Student: Which surface does this minibinder cover on its target, a chemotaxis protein from Gammaproteobacteria?

The target is: MPTGIVDALFKVGSALFDLRNALSEARQARKKTVADFLSGIAQTIETTSASLRQGIYPHGTCQELLAHADHMVKAIGDLVGETEATDLASQLKEVWQIEQLYGQLQSAAPEDKHRSLDTLDQAAGLFRATAAFVLVSP

The starting binder is: MEEKIIKELLEALEDFIGILKFLMSKADDPDEDHKEQLEEFMEEYWKAKKKRDPDIENLIKLLEKMFKLYKDLYKAYEEKN

This is the structural model for those sequences.
């Protein structure tokens, strides 16, 4: 169960949930920029999960997740610190293990496959909830 | 705008309930306090879902509580597996 991409998404999402506190005094435009970044990650995860459920290798979304990781320092580096943002970016780049995840799903028992994909969807939910958090915080 | 945010928050809460239930079911000896917390969160979620205009602040607070429980349950799950 502890795999690279799913575990990395939960770790990164959990770390980014605290951005709400860091943005409490920020202007609305900055909050929207950060929320759009988080929503973009959520959308890429959702698209990836949908492809994997159909047995389709998610070619486009592999590059999308990498692009999100490359933008991490620019998007939130001033909020969490450049070192922490770089660390989070590195964890997101573990999405290049999608080939491993795809292969694991092809050979997994049906119950394990469904659970892994449900967990991937919950990771998207975490990022989406954080985006909503950021937009509505004072 | 607020209706869209409420919908997204309710969906996130539902997703977290699913994950919390899964992690709880995999624990060998689940903490009774964690069981009580999850039951309370589910009841709060159900009440909020039935309202026509749920309070966004209450949904956010519920999500924060679920997230704290998630951290504890996931840490235990990760250590076991």
């Amino acid at each position: 169960m502890p795999t690279g991409i799913v575990d990395a998404l939960f770790k990164v999402g959990s770390a980014l949930f605290d951005l709400r506190n860091a943005l409490s005094e920020a202007r609305q435009a900055r909050k929207k920029t950060v929320a759009d970044f988080l929503s973009g990650i959520a959308q890429t995860i959702e698209t990836t999960s949908a492809s994997l459920r159909q047995g389709i290798y998610p070619h486009g979304t592999c590059q999308e997740l990498l692009a999100h990781a490359d933008h991490m320092v620019k998007a939130i580096g001033d909020l969490v610190g450049e070192t922490e943002a770089t660390d989070l970016a590195s964890q997101l780049k573990e999405v290049w293990q999608i080939e491993q995840l795809y292969g694991q799903l092809q050979s997994a028992a049906p119950e394990d496959k469904h659970r892994s994909l449900d967990t991937l969807d919950q990771a998207a939910g975490l990022f989406r909830a954080t985006a909503a958090f950021v937009l509505v915080s004072p | 705008m607020e209706e869209k945010i409420i919908k997204e928050l309710l969906e996130a809460l539902e997703d977290f309930i699913g994950i919390l239930k899964f992690l709880m079911s995999k624990a060998d000896d689940p903490d009774e306090d964690h069981k009580e917390q999850l039951e309370e969160f589910m009841e709060e979620y159900w009440k909020a879902k039935k309202k026509r205009d749920p309070d966004i602040e209450n949904l956010i607070k519920l999500l924060e509580k679920m997230f704290k429980l998630y951290k504890d349950l996931y840490k235990a799950y990760e250590e076991k597996n």

Tutor: Binder helices 1 and 3 cover a helical face where the target's hydrophobic Phe10, Phe17, Leu126, Ala129, Phe133 and Val136 lie alongside charged residues such as Asp7 and Arg20. All the structures and binding changes we discuss are computed predictions, not measurements.

Student: The first candidate changes the binder by I19Q+F22Q. What happens?

Tutor: Ile19 rests against target Phe10 and Gln122, while Phe22 has no consistent partner. The pair is predicted to be deleterious, and no reliable pose emerges. Polar glutamine may cover Phe10 poorly.

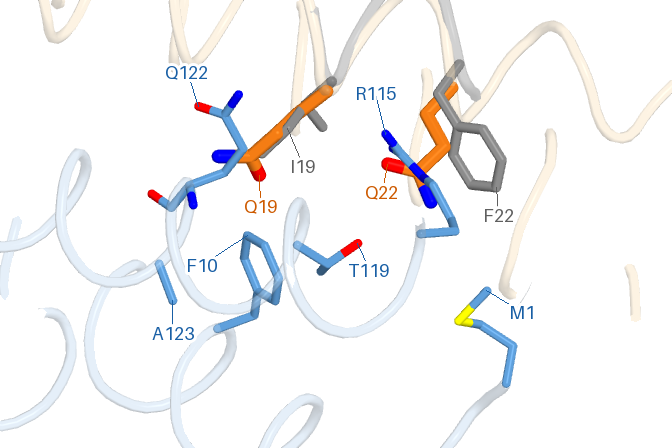
I19Q+F22Q overlaid on the earlier pose near target Phe10 and Gln122, with old side chains gray, new ones orange and target residues blue. The close-ups each come from a single predicted structure, whose polar contacts are dashed; the text follows the consensus of the predictions, so the two can differ.

Student: What about E8N+E64G?

Tutor: Glu8 makes no lasting contact, but Glu64 forms a salt bridge with target Arg20 and touches Phe133. By the model, this candidate is less likely to bind, and its placement is uncertain. Glycine cannot form that bridge and may loosen helix 3.

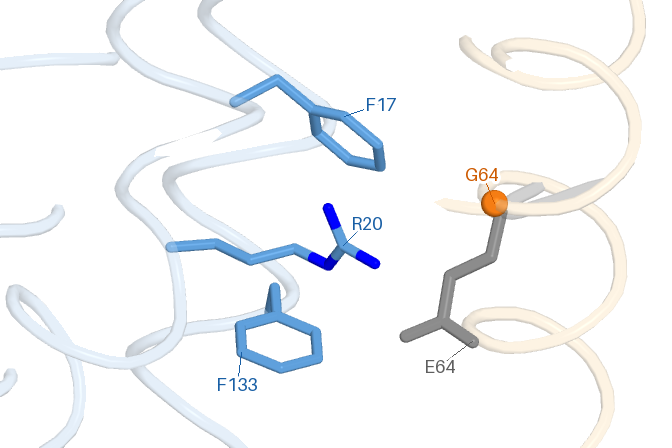
E64G beside target Arg20 and Phe133.

Student: And two arginines, F22R+F67R?

Tutor: Phe22 has no steady partner, whereas Phe67 lies against target Phe17. The change is predicted to be deleterious. There is no dependable pose, but a charge against Phe17 would plausibly be costly.

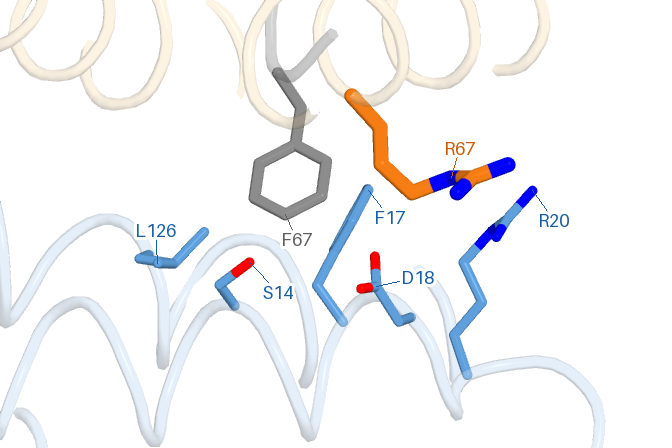
F67R near target Phe17 and Arg20.

Student: How does I19H+F67T fare?

Tutor: Ile19 covers target Phe10 and Gln122, and Phe67 covers Phe17. The model finds binding less likely and cannot place the binder confidently. Both replacements are more polar, probably a poor match for those rings. The starting design remains the running best.

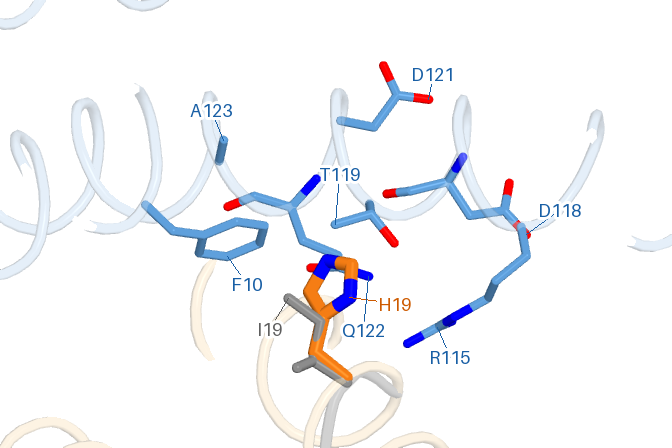
I19H overlaid on the earlier pose near target Phe10 and Gln122.

Student: What does L23F+Y74F do?

Tutor: Leu23 has no stable contact, and Tyr74 only grazes target Asp7. This pair is predicted to be beneficial and joins the running best. Both new rings meet target Phe10, and Phe74 also reaches Lys11. An aromatic cluster probably helps, though neither mutation can take sole credit.

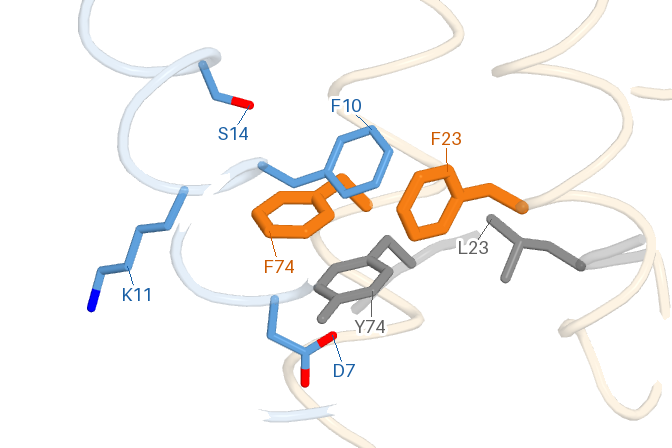
L23F+Y74F with target Asp7, Phe10 and Lys11.

Student: From there, what about F23Y+E64R?

Tutor: Phe23 touches target Phe10, and Glu64 pairs with target Arg20. The combination is predicted to be strongly deleterious, leaving no trustworthy pose. Arginine probably repels Arg20, and the added hydroxyl may be awkward to bury.

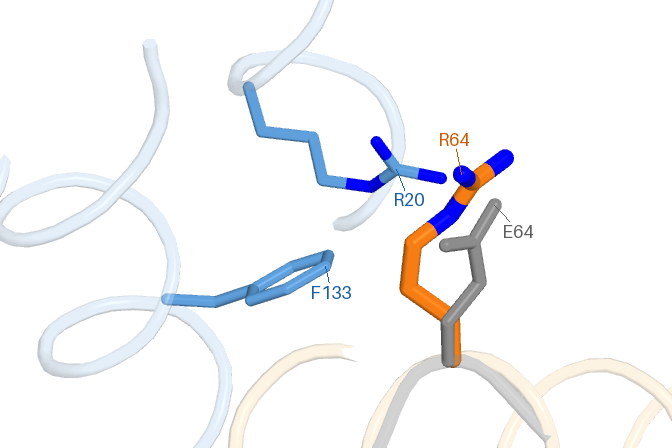
E64R overlaid on the earlier pose beside target Arg20 and Phe133.

Student: And F23A+Y77L?

Tutor: Phe23 sits against target Phe10, while Tyr77 hydrogen-bonds to target Asp7. Binding is far less likely, by the model, and the pose is unresolved. Presumably alanine is too short to cover Phe10, and leucine has no hydroxyl to offer Asp7.

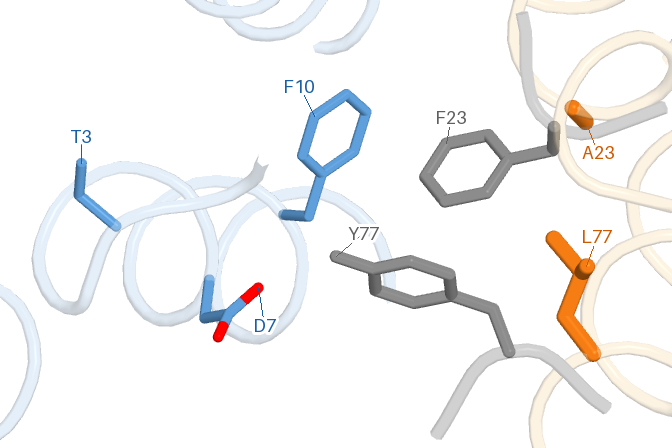
F23A+Y77L near target Asp7 and Phe10.

Student: What comes of F74L+Y77K?

Tutor: Phe74 contacts target Phe10 and Lys11, and Tyr77 has its bond to Asp7. These mutations are predicted to be deleterious together. Leu74 merely brushes target Ser14, and Lys77 finds no steady partner, suggesting that an opposite charge alone does not secure Asp7.

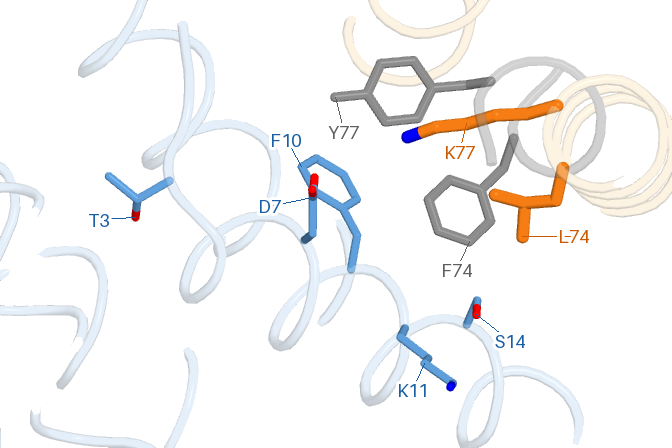
F74L+Y77K with target Asp7, Phe10, Lys11 and Ser14.

Student: How about E8L+N58E?

Tutor: Glu8 skims target Ala132 and Leu135, and Asn58 has no regular contact. The model makes this candidate more likely to bind, so both mutations carry forward. Leu8 skims the same residues and Glu58 stays unengaged, so the contacts don't explain the gain. Leucine may simply suit those nonpolar neighbors.

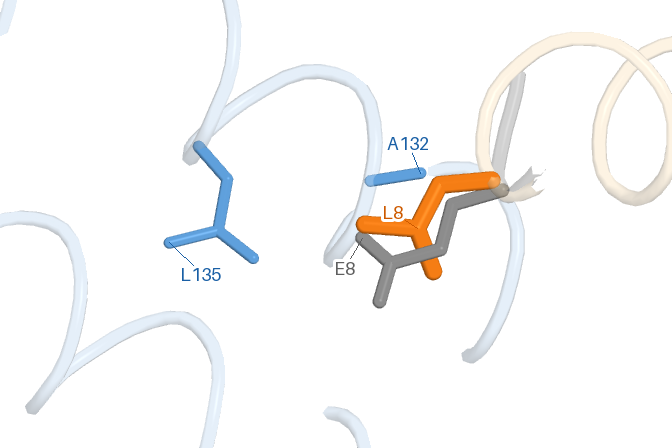
E8L beside target Ala132 and Leu135.

Student: What happens with I5K+I60L?

Tutor: Both isoleucines lean on target Val136. The pair is predicted to be strongly beneficial and enters the running best. Both replacements keep that contact, and Leu60 adds target Phe133. Elsewhere, binder Phe67 reaches target Arg20, and binder Tyr70 hydrogen-bonds to the backbone of target Phe10. Leucine's different branching may seat helix 3 better, though Lys5 could contribute.

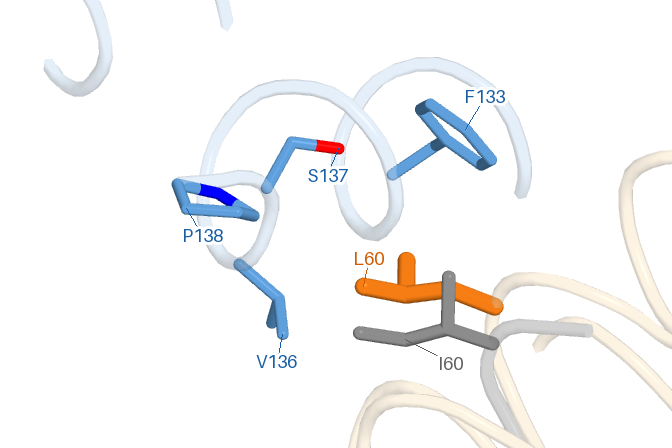
I60L with target Phe133 and Val136.

Student: And F16M+K26E?

Tutor: Phe16 contacts target Phe17, Leu126 and Ala129, while Lys26 hardly reaches target Met1. The change is predicted to be neutral and is not kept. Met16 retains Leu126 and Ala129, and Glu26 grazes target Arg115. Flexible, hydrophobic methionine apparently does much of the ring's job.

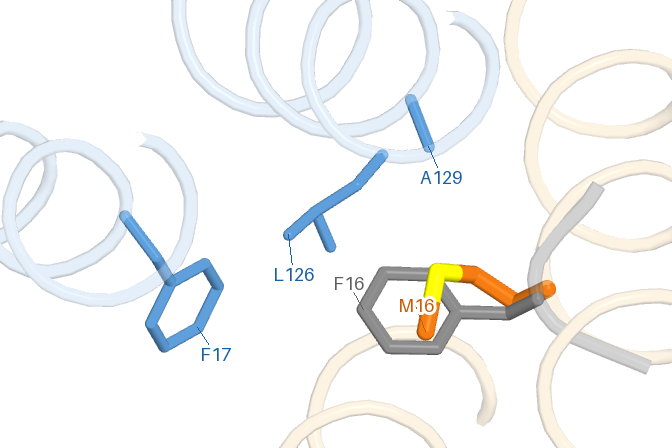
F16M among target Phe17, Leu126 and Ala129.

Student: What does F23H+L60I give?

Tutor: Phe23 meets target Phe10, and Leu60 spans target Phe133 and Val136. By the model, binding becomes far less likely. His23 still meets Phe10, but binder Tyr70 loses its packing there, and Ile60 scarcely reaches its two partners. Both histidine's polarity and isoleucine's shape may be responsible.

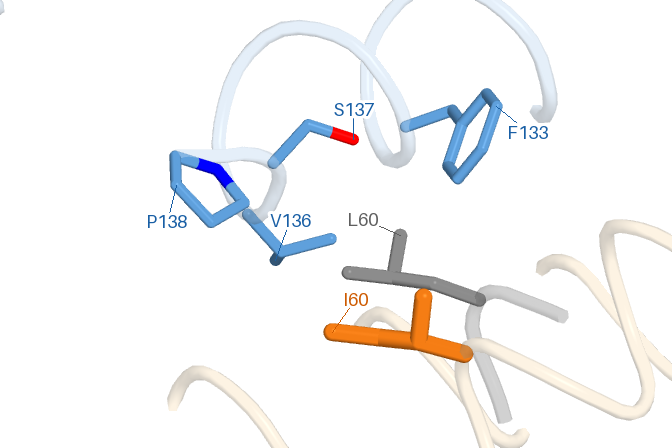
L60I beside target Phe133 and Val136.

Student: How does L8I+L63M compare?

Tutor: In the running best, Leu8 rests on target Val136 and Leu63 on target Phe133. The pair is predicted to be deleterious. Ile8 adds target Ala132 and Met63 adds Phe17, but binder Asp15, Phe16 and Ile19 lose contacts. The local gains may come at the price of shifting helix 1.

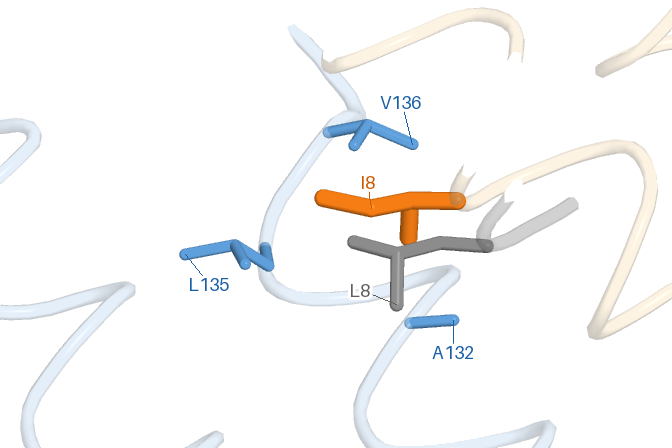
L8I near target Ala132 and Val136.

Student: What about L8F+F23H?

Tutor: Leu8 touches target Val136, and Phe23 target Phe10. This candidate is predicted to be strongly deleterious. Phe8 moves onto target Ala131, Ala132 and Leu135, and His23 keeps Phe10, but binder Tyr70 loses its backbone hydrogen bond. Histidine at 23 is again suspect, though it never appears alone.

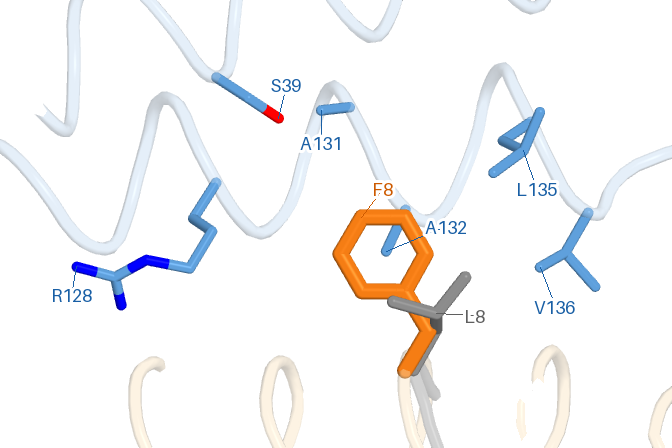
L8F with target Ala131, Ala132, Leu135 and Val136.

Student: And F22L+Y70R?

Tutor: Phe22 now contacts target Thr119. Tyr70 lies against target Phe10 and Leu126 and hydrogen-bonds to Ser14 and the Phe10 backbone. The model rates this candidate far less likely to bind. Leu22 shifts to target Asp118 and Gln122. Arg70 keeps Ser14 and the Phe10 packing but loses Leu126 and the backbone bond, so it probably fills the ring's space poorly.

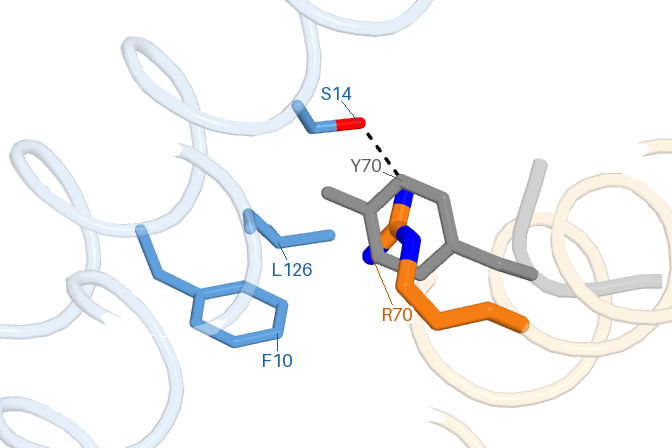
Y70R among target Phe10, Ser14 and Leu126.

Student: What follows from F22H+F67Y?

Tutor: Phe22 touches target Thr119, and Phe67 touches target Phe17 and Arg20. The pair is predicted to be beneficial, and both are kept. His22 adds target Gln122. Tyr67 stays on Phe17 while hydrogen-bonding to target Asp18 and the Ser14 backbone, although binder Tyr70 loses its own backbone bond. Unlike arginine or threonine, tyrosine preserves the ring while adding polar bonds, which may explain the gain alongside His22.

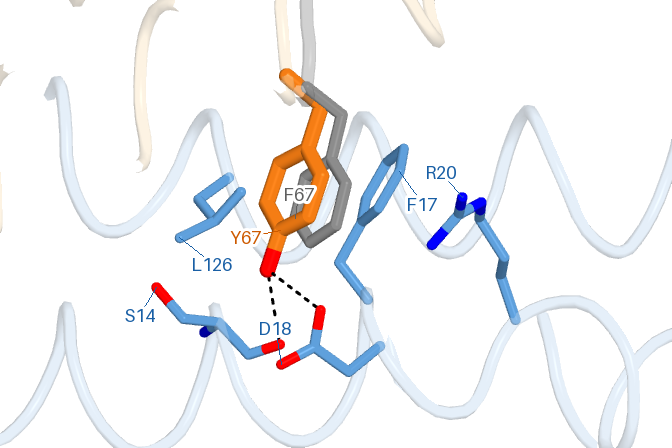
F67Y with target Ser14, Phe17 and Asp18.

Student: How about E64V+Y77W?

Tutor: Glu64 bridges to target Arg20 and touches Phe133, while Tyr77 hydrogen-bonds to target Asp7. Binding is less likely, by the model. Val64 still touches Phe133 and Trp77 touches Asp7, but the salt bridge and hydrogen bond vanish, suggesting that packing alone cannot replace them.

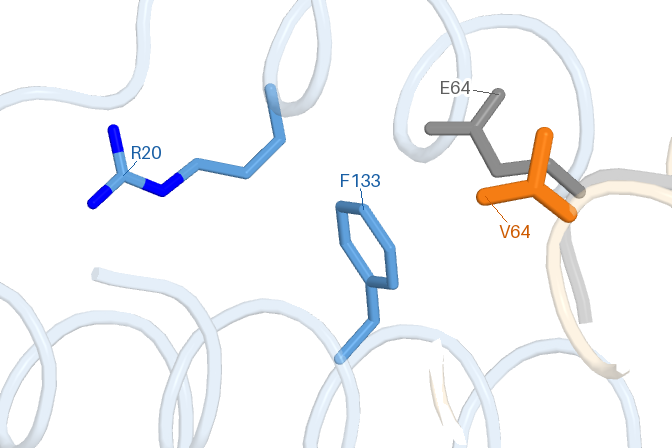
E64V beside target Arg20 and Phe133.

Student: Which design is best overall?

Tutor: The one carrying I5K+E8L+F22H+L23F+N58E+I60L+F67Y+Y74F. By the model, it is far more likely to bind than the start, and its interface is predicted with confidence.

Its sequence is: MEEKKIKLLLEALEDFIGILKHFMSKADDPDEDHKEQLEEFMEEYWKAKKKRDPDIEELLKLLEKMYKLYKDLFKAYEEKN

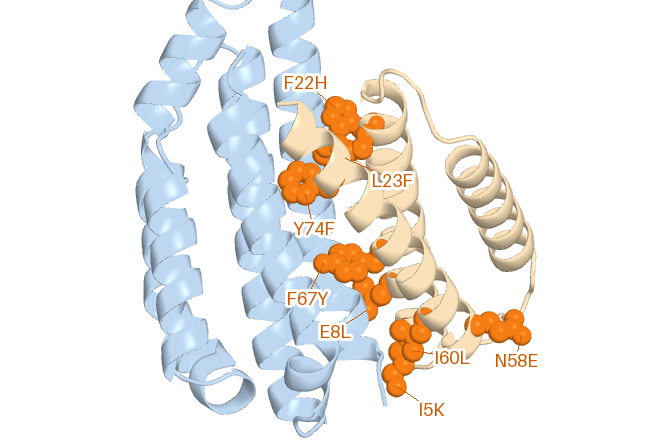
The final complex, with the target pale blue, the binder pale orange and side chains that differ from the start as orange spheres.

Student: So what does this target want from a binder?

Tutor: The predictions favor a hydrophobic core with matched polar partners around it, though paired mutations leave individual preferences uncertain. Binder Ile19, Phe23, Tyr70 and Phe74 surround target Phe10. A large nonpolar residue at binder position 16 covers target Leu126 and Ala129, and leucines at 60 and 63 meet target Phe133.

They also favor tyrosines that both pack and hydrogen-bond: binder Tyr67 with target Asp18, Tyr70 with Ser14, and Tyr77 with Asp7. Binder Asp15, Glu64, Lys71 and Glu78 supply opposite charges to target Arg128, Arg20, Asp18 and Lys11, respectively.

The predictions argue against polar replacements at binder position 19, small or polar ones at 23, and losing the acid at 64. They likewise disfavor giving up the rings at 67, 70 and 74 or the tyrosine at 77.